# Reading a minibinder interface on a bacterial enoyl-CoA hydratase

The starting design was a 72-residue minibinder that laid a helix and three strands against a bacterial enoyl-CoA hydratase/carnitine racemase. All structures and outcomes here were computed, and none was tested at the bench.

Target: MYQTIKWEGEERAAWIRLNRPEKMNAMNGTMQAELMEAIKRTKRDEKFRCLVITGEGRAFCSGADLTEMGKDLDYGEILRTAYNPLILELQSLEIPVIAAVNGAAAGAGFSLALACDLRVVHESASFHQAFVHIGLIPDAGNLIFCRE

Starting binder: GPVSATGVVLEPFPNSPIDDPDVSPSTARKLRRAAERVDDDEDADDIDFTVSPPGDEPPSRMRLRFVRRPPQ

Here is the predicted structure of the unmutated complex.
Amino acid sequence: MYQTIKWEGEERAAWIRLNRPEKMNAMNGTMQAELMEAIKRTKRDEKFRCLVITGEGRAFCSGADLTEMGKDLDYGEILRTAYNPLILELQSLEIPVIAAVNGAAAGAGFSLALACDLRVVHESASFHQAFVHIGLIPDAGNLIFCRE
Amino acid sequence: GPVSATGVVLEPFPNSPIDDPDVSPSTARKLRRAAERVDDDEDADDIDFTVSPPGDEPPSRMRLRFVRRPPQ
């Protein structure tokens, strides 16, 4: 059982749900380790035709969680060092990876969404505003708008 | 109009993501391979999911459809 994510296999789709909604799904070291394990778990099971990554609650992922920095002066470097291997492992998947962007994506969270193959956002104006928080407007080329 | 010839369709997206000029070659290969893995006795594999925006807006249902595509 994961502490910071939920992993589910539903027929031919694997799901990762970032599950620190009270922290806007900010990525700490535990989440990075659990994501790495969940990605490898997904990779090992040949039944999956795609991986969907989304957030619980109001945000997709607000970025790196720096609130623990006061306990360890090297914490920020540890997070960055673990982040690059995580992105490379995600990109090593031979199945499509979809970011279902349910809300705010900033910093490392925005980079996580960009590392996916496809980004699906709700066509509502509030979904579009999720990417503006980092001072960038998403390139529409890999941004798929969903409507009801 | 022309029919999408690619093996992956993301509804309600009218064209396959493979045909999008901004899709990277790596992504296009992944999407094509997924379409090649559809069982011979099926026209397509469907994976349904929900995108739930923040606040009080209704969730959207999406369908990732892998349309059968023989290997080249």
């Amino acid at each position: 059982m994961y502490q910071t994510i939920k992993w589910e296999g539903e027929e031919r789709a694997a799901w990762i749900r970032l599950n620190r909604p009270e922290k806007m799904n900010a990525m700490n070291g535990t989440m990075q380790a659990e994501l790495m394990e969940a990605i490898k778990r997904t990779k090992r099971d040949e039944k999956f035709r795609c991986l969907v990554i989304t957030g619980e609650g109001r945000a997709f992922c607000s970025g790196a969680d720096l609130t623990e920095m006061g306990k360890d002066l090297d914490y920020g470097e540890i997070l960055r060092t673990a982040y690059n291997p995580l992105i490379l492992e995600l990109q090593s998947l031979e199945i499509p990876v979809i970011a279902a962007v349910n809300g705010a994506a900033a910093g490392a969270g925005f980079s996580l969404a960009l590392a996916c193959d496809l980004r699906v956002v709700h066509e509502s104006a509030s979904f579009h505003q999720a990417f503006v928080h980092i001072g960038l407007i998403p390139d529409a080329g890999n941004l798929i708008f969903c409507r009801e | 109009g022309p029919v999408s010839a690619t093996g992956v369709v993301l509804e309600p997206f009218p064209n396959s993501p493979i045909d999008d000029p901004d899709v990277s070659p790596s992504t296009a290969r992944k999407l094509r391979r997924a379409a090649e893995r559809v069982d011979d006795d099926e026209d397509a594999d469907d994976i349904d999911f929900t995108v739930s925006p923040p606040g009080d807006e209704p969730p959207s249902r999406m369908r990732l459809r892998f349309v059968r595509r023989p290997p080249q």

On the binder's helix, T27, K30 and R33 engaged the target's acidic D117 and E94, while R37 lay against target R49. The binder's second strand set I47, F49 and V51 on target C50, W15 and C146, respectively, and its third strand added M62, L64 and F66 to the hydrophobic face. At the edges, binder L10 and F13 covered target I144, and binder D39, E42 and D45 formed salt bridges with target R12.

## P12L

The loop replacement P12L was predicted to be harmless, though no help. Proline had grazed target R147, and leucine merely grazed C146 instead, so the position apparently contributed little either way. The starting design was kept.

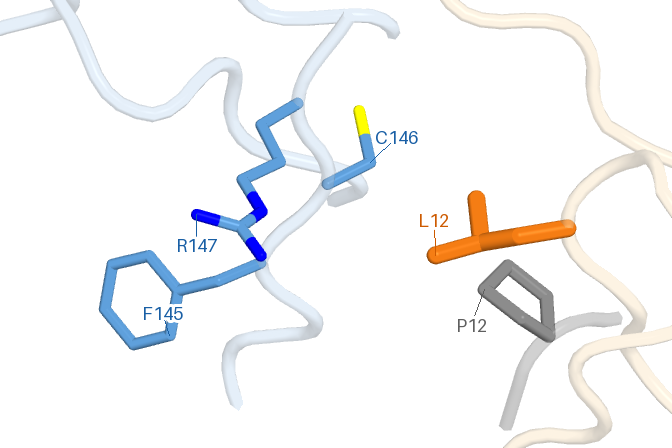
P12L near target F145, C146 and R147, with the old side chain gray, the new one orange and target residues blue. Throughout, dashed lines are the polar contacts of just the one model drawn; only those that persist from model to model count as bonds in the text.

## F49I

With F49I, in the second strand, predicted binding was much stronger. Phenylalanine had rested on target W15, whereas isoleucine reached V52 and I98 as well. A compact, β-branched side chain favors a strand and probably fitted this hydrophobic patch better than a flat ring. This mutant became the best design so far, and subsequent mutants carried I49.

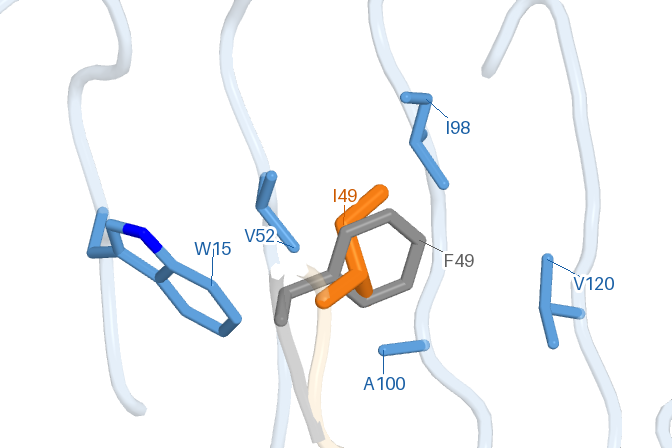
F49I with target W15, V52, I98, A100 and V120.

## P17E

Predicted binding was reduced by P17E. The loop proline had brushed target L118, but glutamate found no lasting partner. The binder shifted, and its F13 came off target I144 and F145. Proline's rigidity may have helped hold this loop in place.

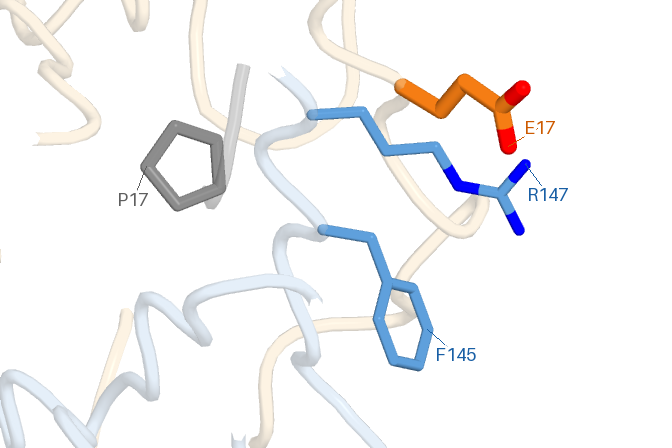
P17E near target F145 and R147, with the old binder laid onto the new pose.

## F13P/P58Q

The double mutant F13P/P58Q was predicted to be very harmful. Binder F13 had covered target I144 and F145; proline retained only F145, and the pose moved. At loop position 58, both residues just skimmed target H122. Losing the aromatic ring is a plausible cause, but the replacements were not tested separately.

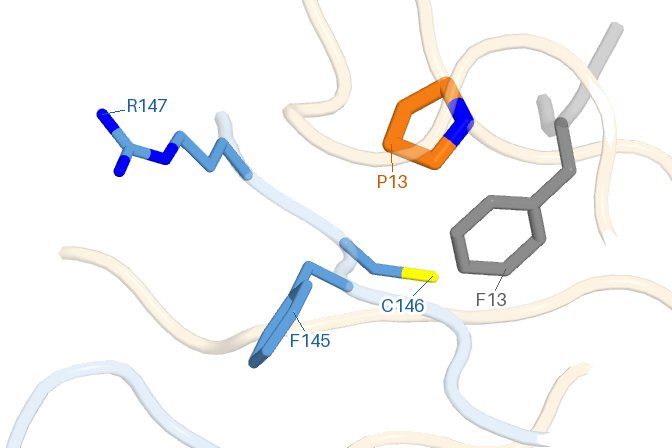
F13P with target F145, C146 and R147, with the old binder laid onto the new pose.

## D20T

D20T gave weaker predicted binding. The loop aspartate had no persistent target contact, and threonine only brushed L118. However, binder F13 left target I144 and F145, and binder T27 left L118, which suggests an indirect effect through the shape of the loop.

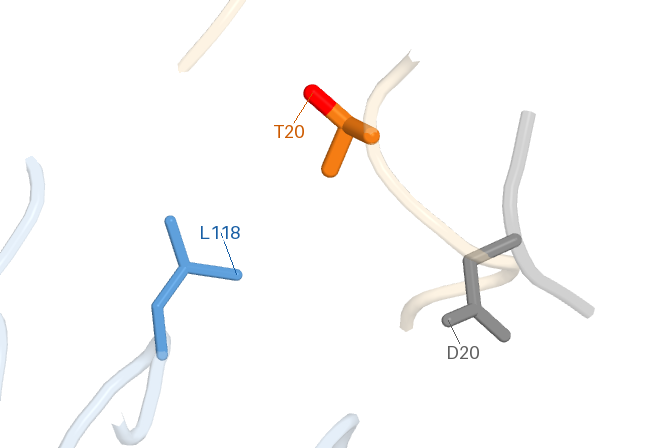
D20T near target L118, with the old binder laid onto the new pose.

## D19V

Next door, D19V sharply reduced predicted binding. Neither side chain held on to the target, so direct contacts did not explain the result. Binder F13 again lost its hydrophobic partners, and binder K30 lost target E94. Aspartate often stabilizes turns, a role that valine may have filled poorly.

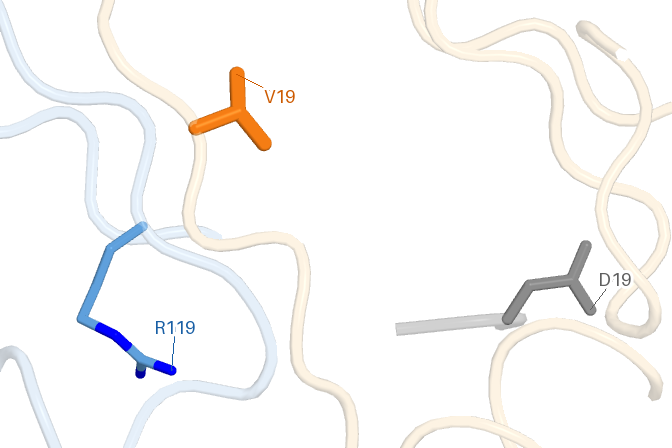
D19V near target R119, with the old binder laid onto the new pose.

## I47L

The conservative strand replacement I47L was predicted to be harmful. Isoleucine had spanned target R12, A13 and C50, while leucine kept only C50. The neighboring binder I49 also lost target W15 and V52, so moving the side chain's branch point seemed to disturb packing along the strand.

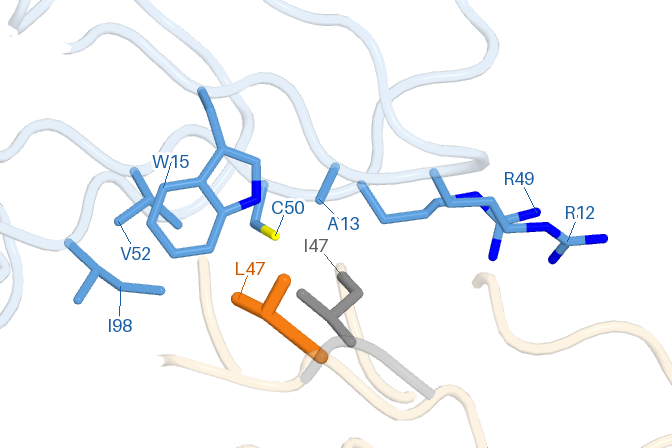
I47L with target R12, A13, W15, R49, C50, V52 and I98.

## P54V

Predicted binding was weaker with P54V. This loop proline had leaned on target R58, and valine kept that contact while adding G57. The contacts therefore did not account for the decline, although the loop may have needed proline's constrained backbone.

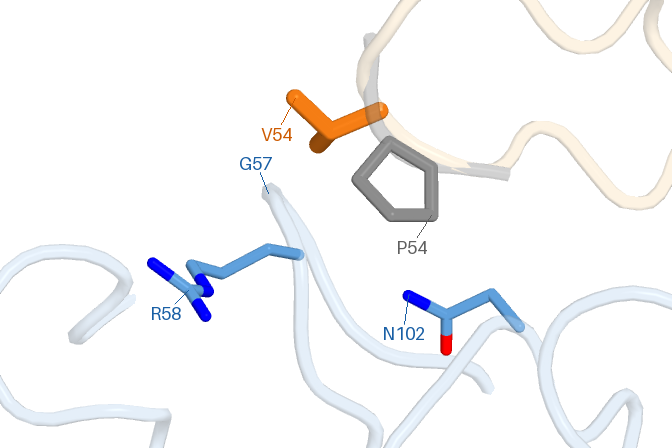
P54V with target G57, R58 and N102.

## D19V/T27R

Combining D19V with T27R left predicted binding far weaker. On the helix, threonine had hydrogen-bonded to target D117 and touched L118. Arginine made a salt bridge with D117 and hydrogen bonds to the backbone of L114, A115 and C116, but approached the like charge of target R119, which V19 now grazed. The pose also shifted. Since D19V alone had been very damaging, the arginine's own effect remained unclear.

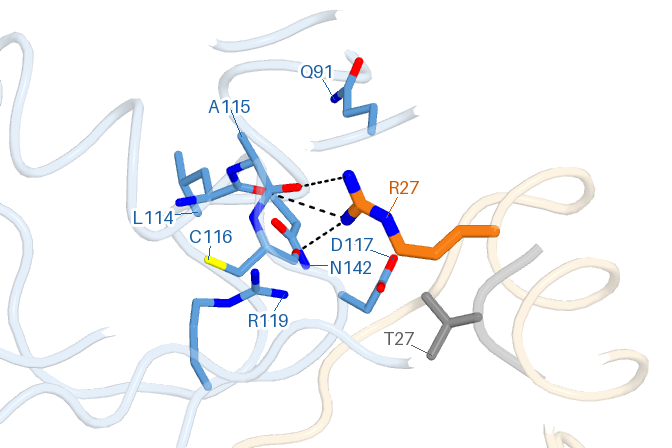
T27R with target Q91, L114, A115, C116, D117, R119 and N142.

## E57S

The loop replacement E57S lowered predicted binding. Glutamate had made glancing contact with target H122 and S124, and serine made no stable contact at all. The longer polar side chain may have helped secure this edge of the interface.

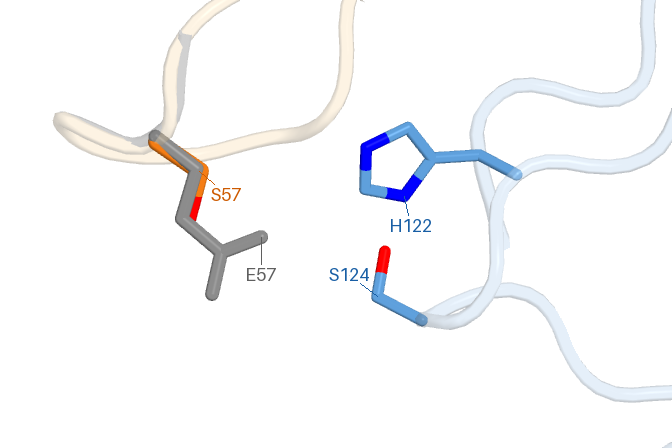
E57S near target H122 and S124.

## K30W/S52K

K30W/S52K was predicted to be severely harmful, and the binder could no longer be placed reliably. Its helical K30 had lain along target E94, I95 and P96, hydrogen-bonded to the L93 backbone and paired with D117. Tryptophan could not supply that positive charge. Loop residue S52 had only brushed target N102, making K30W the likelier culprit, though this mutant could not separate them.

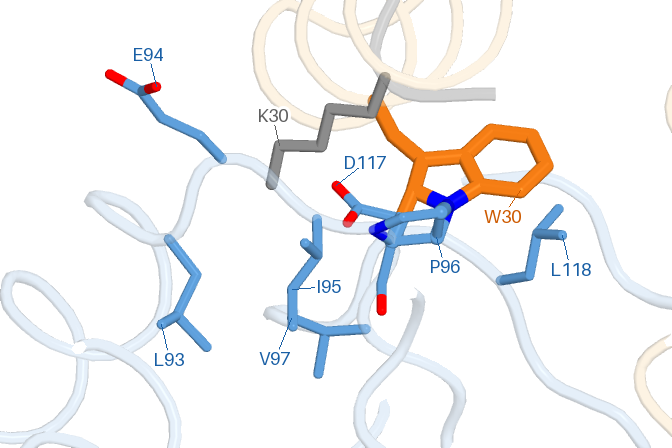
K30W with target L93, E94, I95, P96, V97, D117 and L118.

## R37H

For R37H, on the helix, predicted binding was reduced. Arginine had hydrogen-bonded to the backbone of target E46 and rested against target R49 despite their like charges. Histidine kept only the hydrogen bond from its own backbone to R49. Relieving the repulsion apparently did not make up for the lost contacts.

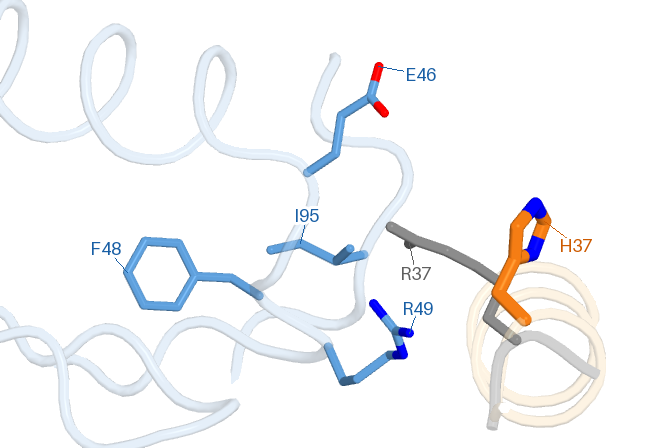
R37H with target E46, F48, R49 and I95.

## P53E/L64M

Together, P53E and L64M weakened predicted binding. Loop residue 53 stayed against target H122 and, as glutamate, gained a hydrogen bond to S124. In the third strand, methionine met target I98 more fully than leucine had. Binder F66 lost target R49, but the contacts offered no clear explanation, and neither replacement could be singled out.

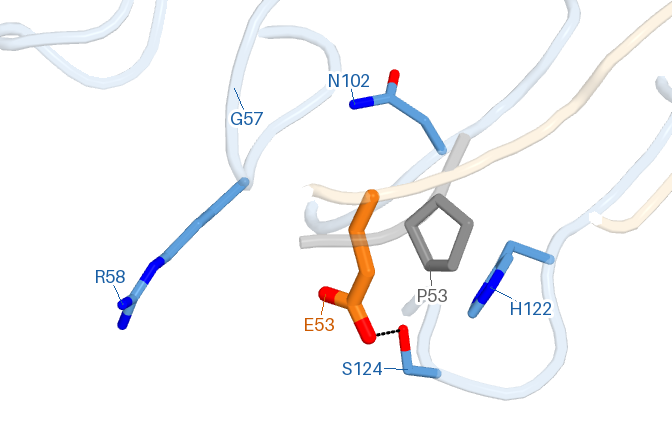
P53E with target G57, R58, N102, H122 and S124.

## K30D

K30D on its own was predicted to be highly harmful, leaving no trustworthy bound pose. Aspartate put a short, negative side chain where lysine had stretched past target E94 to pair with D117. Like the tryptophan mutant, this pointed to a need for both reach and positive charge at this site.

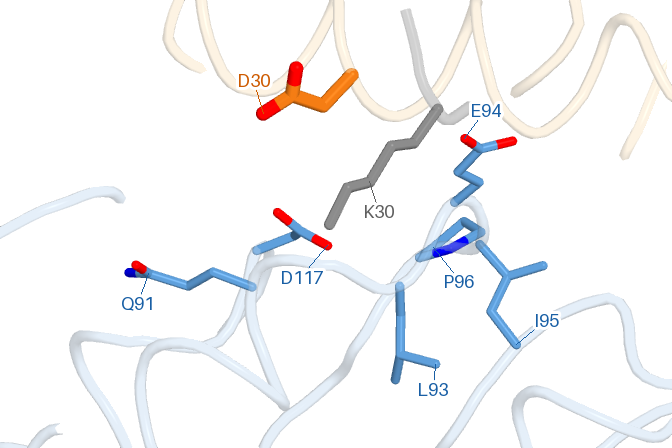
K30D with target Q91, L93, E94, I95, P96 and D117.

## I47T

Predicted binding fell steeply with I47T. Threonine preserved the β-branch and the contacts with target A13 and C50, but lost R12. Taken with I47L, this suggested that the position needed isoleucine's hydrophobic bulk as well as its shape.

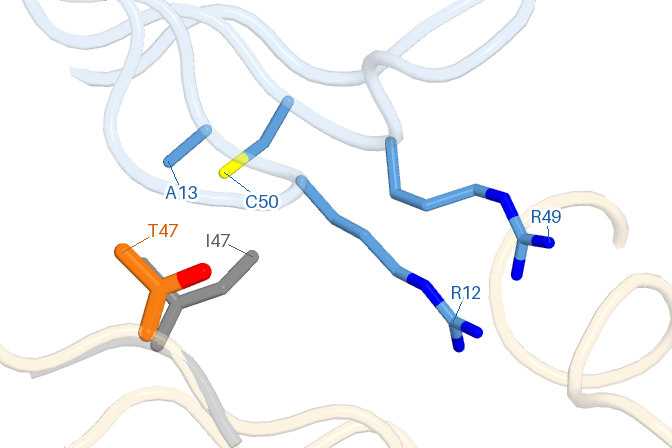
I47T with target R12, A13, R49 and C50.

## R37Y/S60A

The R37Y/S60A mutant had much weaker predicted binding. Tyrosine retained none of arginine's contacts with target E46 and R49, and alanine removed the third strand's hydrogen bond to target H122. The binder moved, with its F13 leaving target I144 and F145. Either replacement could have been responsible.

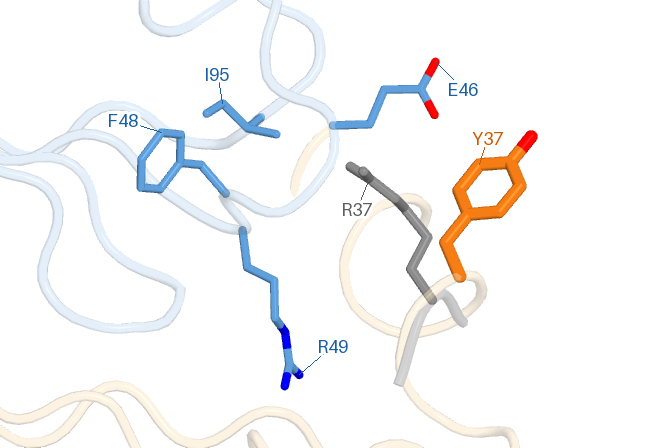
R37Y with target E46, F48, R49 and I95.

## F13L/I47L

Pairing F13L with I47L greatly reduced predicted binding. L13 only grazed target I144, where phenylalanine had covered both I144 and F145. L47 kept its contacts with target R12, A13 and C50 this time, yet binder I49 again lost W15 and V52, making that the consistent feature of the L47 mutants. The drop exceeded that of I47L alone, suggesting that the ring at position 13 mattered too.

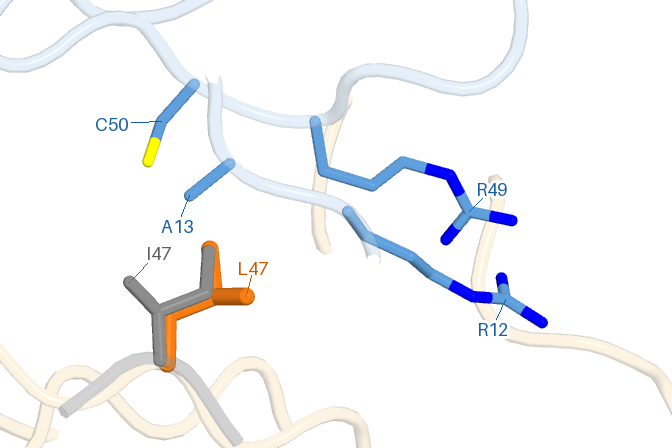
I47L with target R12, A13, R49 and C50.

## R37A/M62V

Predicted binding was improved by R37A/M62V. Alanine gave up the hydrogen bond to target E46 and shed the charge repulsion, but, unlike histidine or tyrosine, still nestled against target R49 while keeping its backbone hydrogen bond. In the third strand, valine touched target V120 as methionine had. Binder V51 and S60 gained contact with target C146, and S60 also hydrogen-bonded to the E148 backbone. The smaller side chains may have allowed closer seating, though neither could take the credit alone. Both replacements were kept.

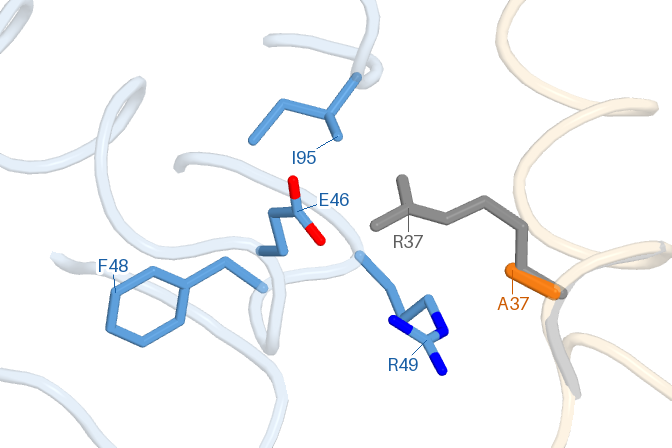
R37A with target E46, F48, R49 and I95.

## The resulting design

The best design overall was R37A/F49I/M62V, with a confidently modelled interface and far stronger predicted binding than the start.

Final binder: GPVSATGVVLEPFPNSPIDDPDVSPSTARKLRRAAEAVDDDEDADDIDITVSPPGDEPPSRVRLRFVRRPPQ

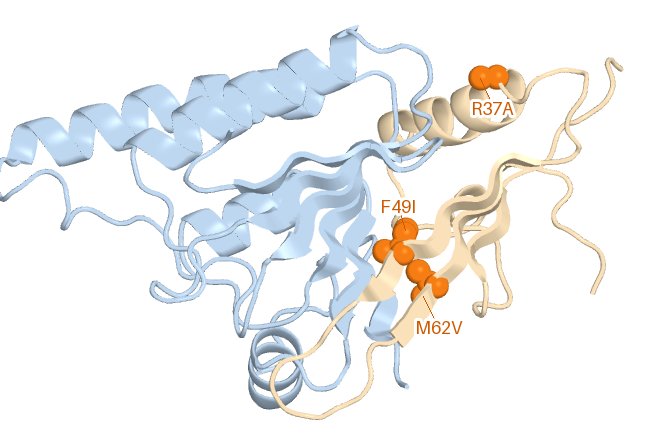
The final complex, with the target pale blue, the binder pale orange and the side chains that differ from the start as orange spheres.

## What this target wants from a binder

The predictions favored compact, branched hydrophobic side chains along the binder's second strand: isoleucine at 47 over target A13 and C50, and isoleucine at 49 against target V52 and I98. On the helix, they favored lysine at 30, reaching target D117. Phenylalanine at 13, covering target I144 and F145, also appeared important, although it was only replaced in double mutants. Alanine at 37, beside target R49, and valine at 62, on target V120, were favored as a pair.

The models argued against an acid at binder position 30, leucine or threonine at 47, and probably rings at 37. They also favored keeping the binder's loop residues P17, D19, D20, P54 and E57, despite their sparse contacts. Extra contacts at a replaced residue often accompanied weaker predicted binding, so each replacement is best judged by what happens across the whole interface.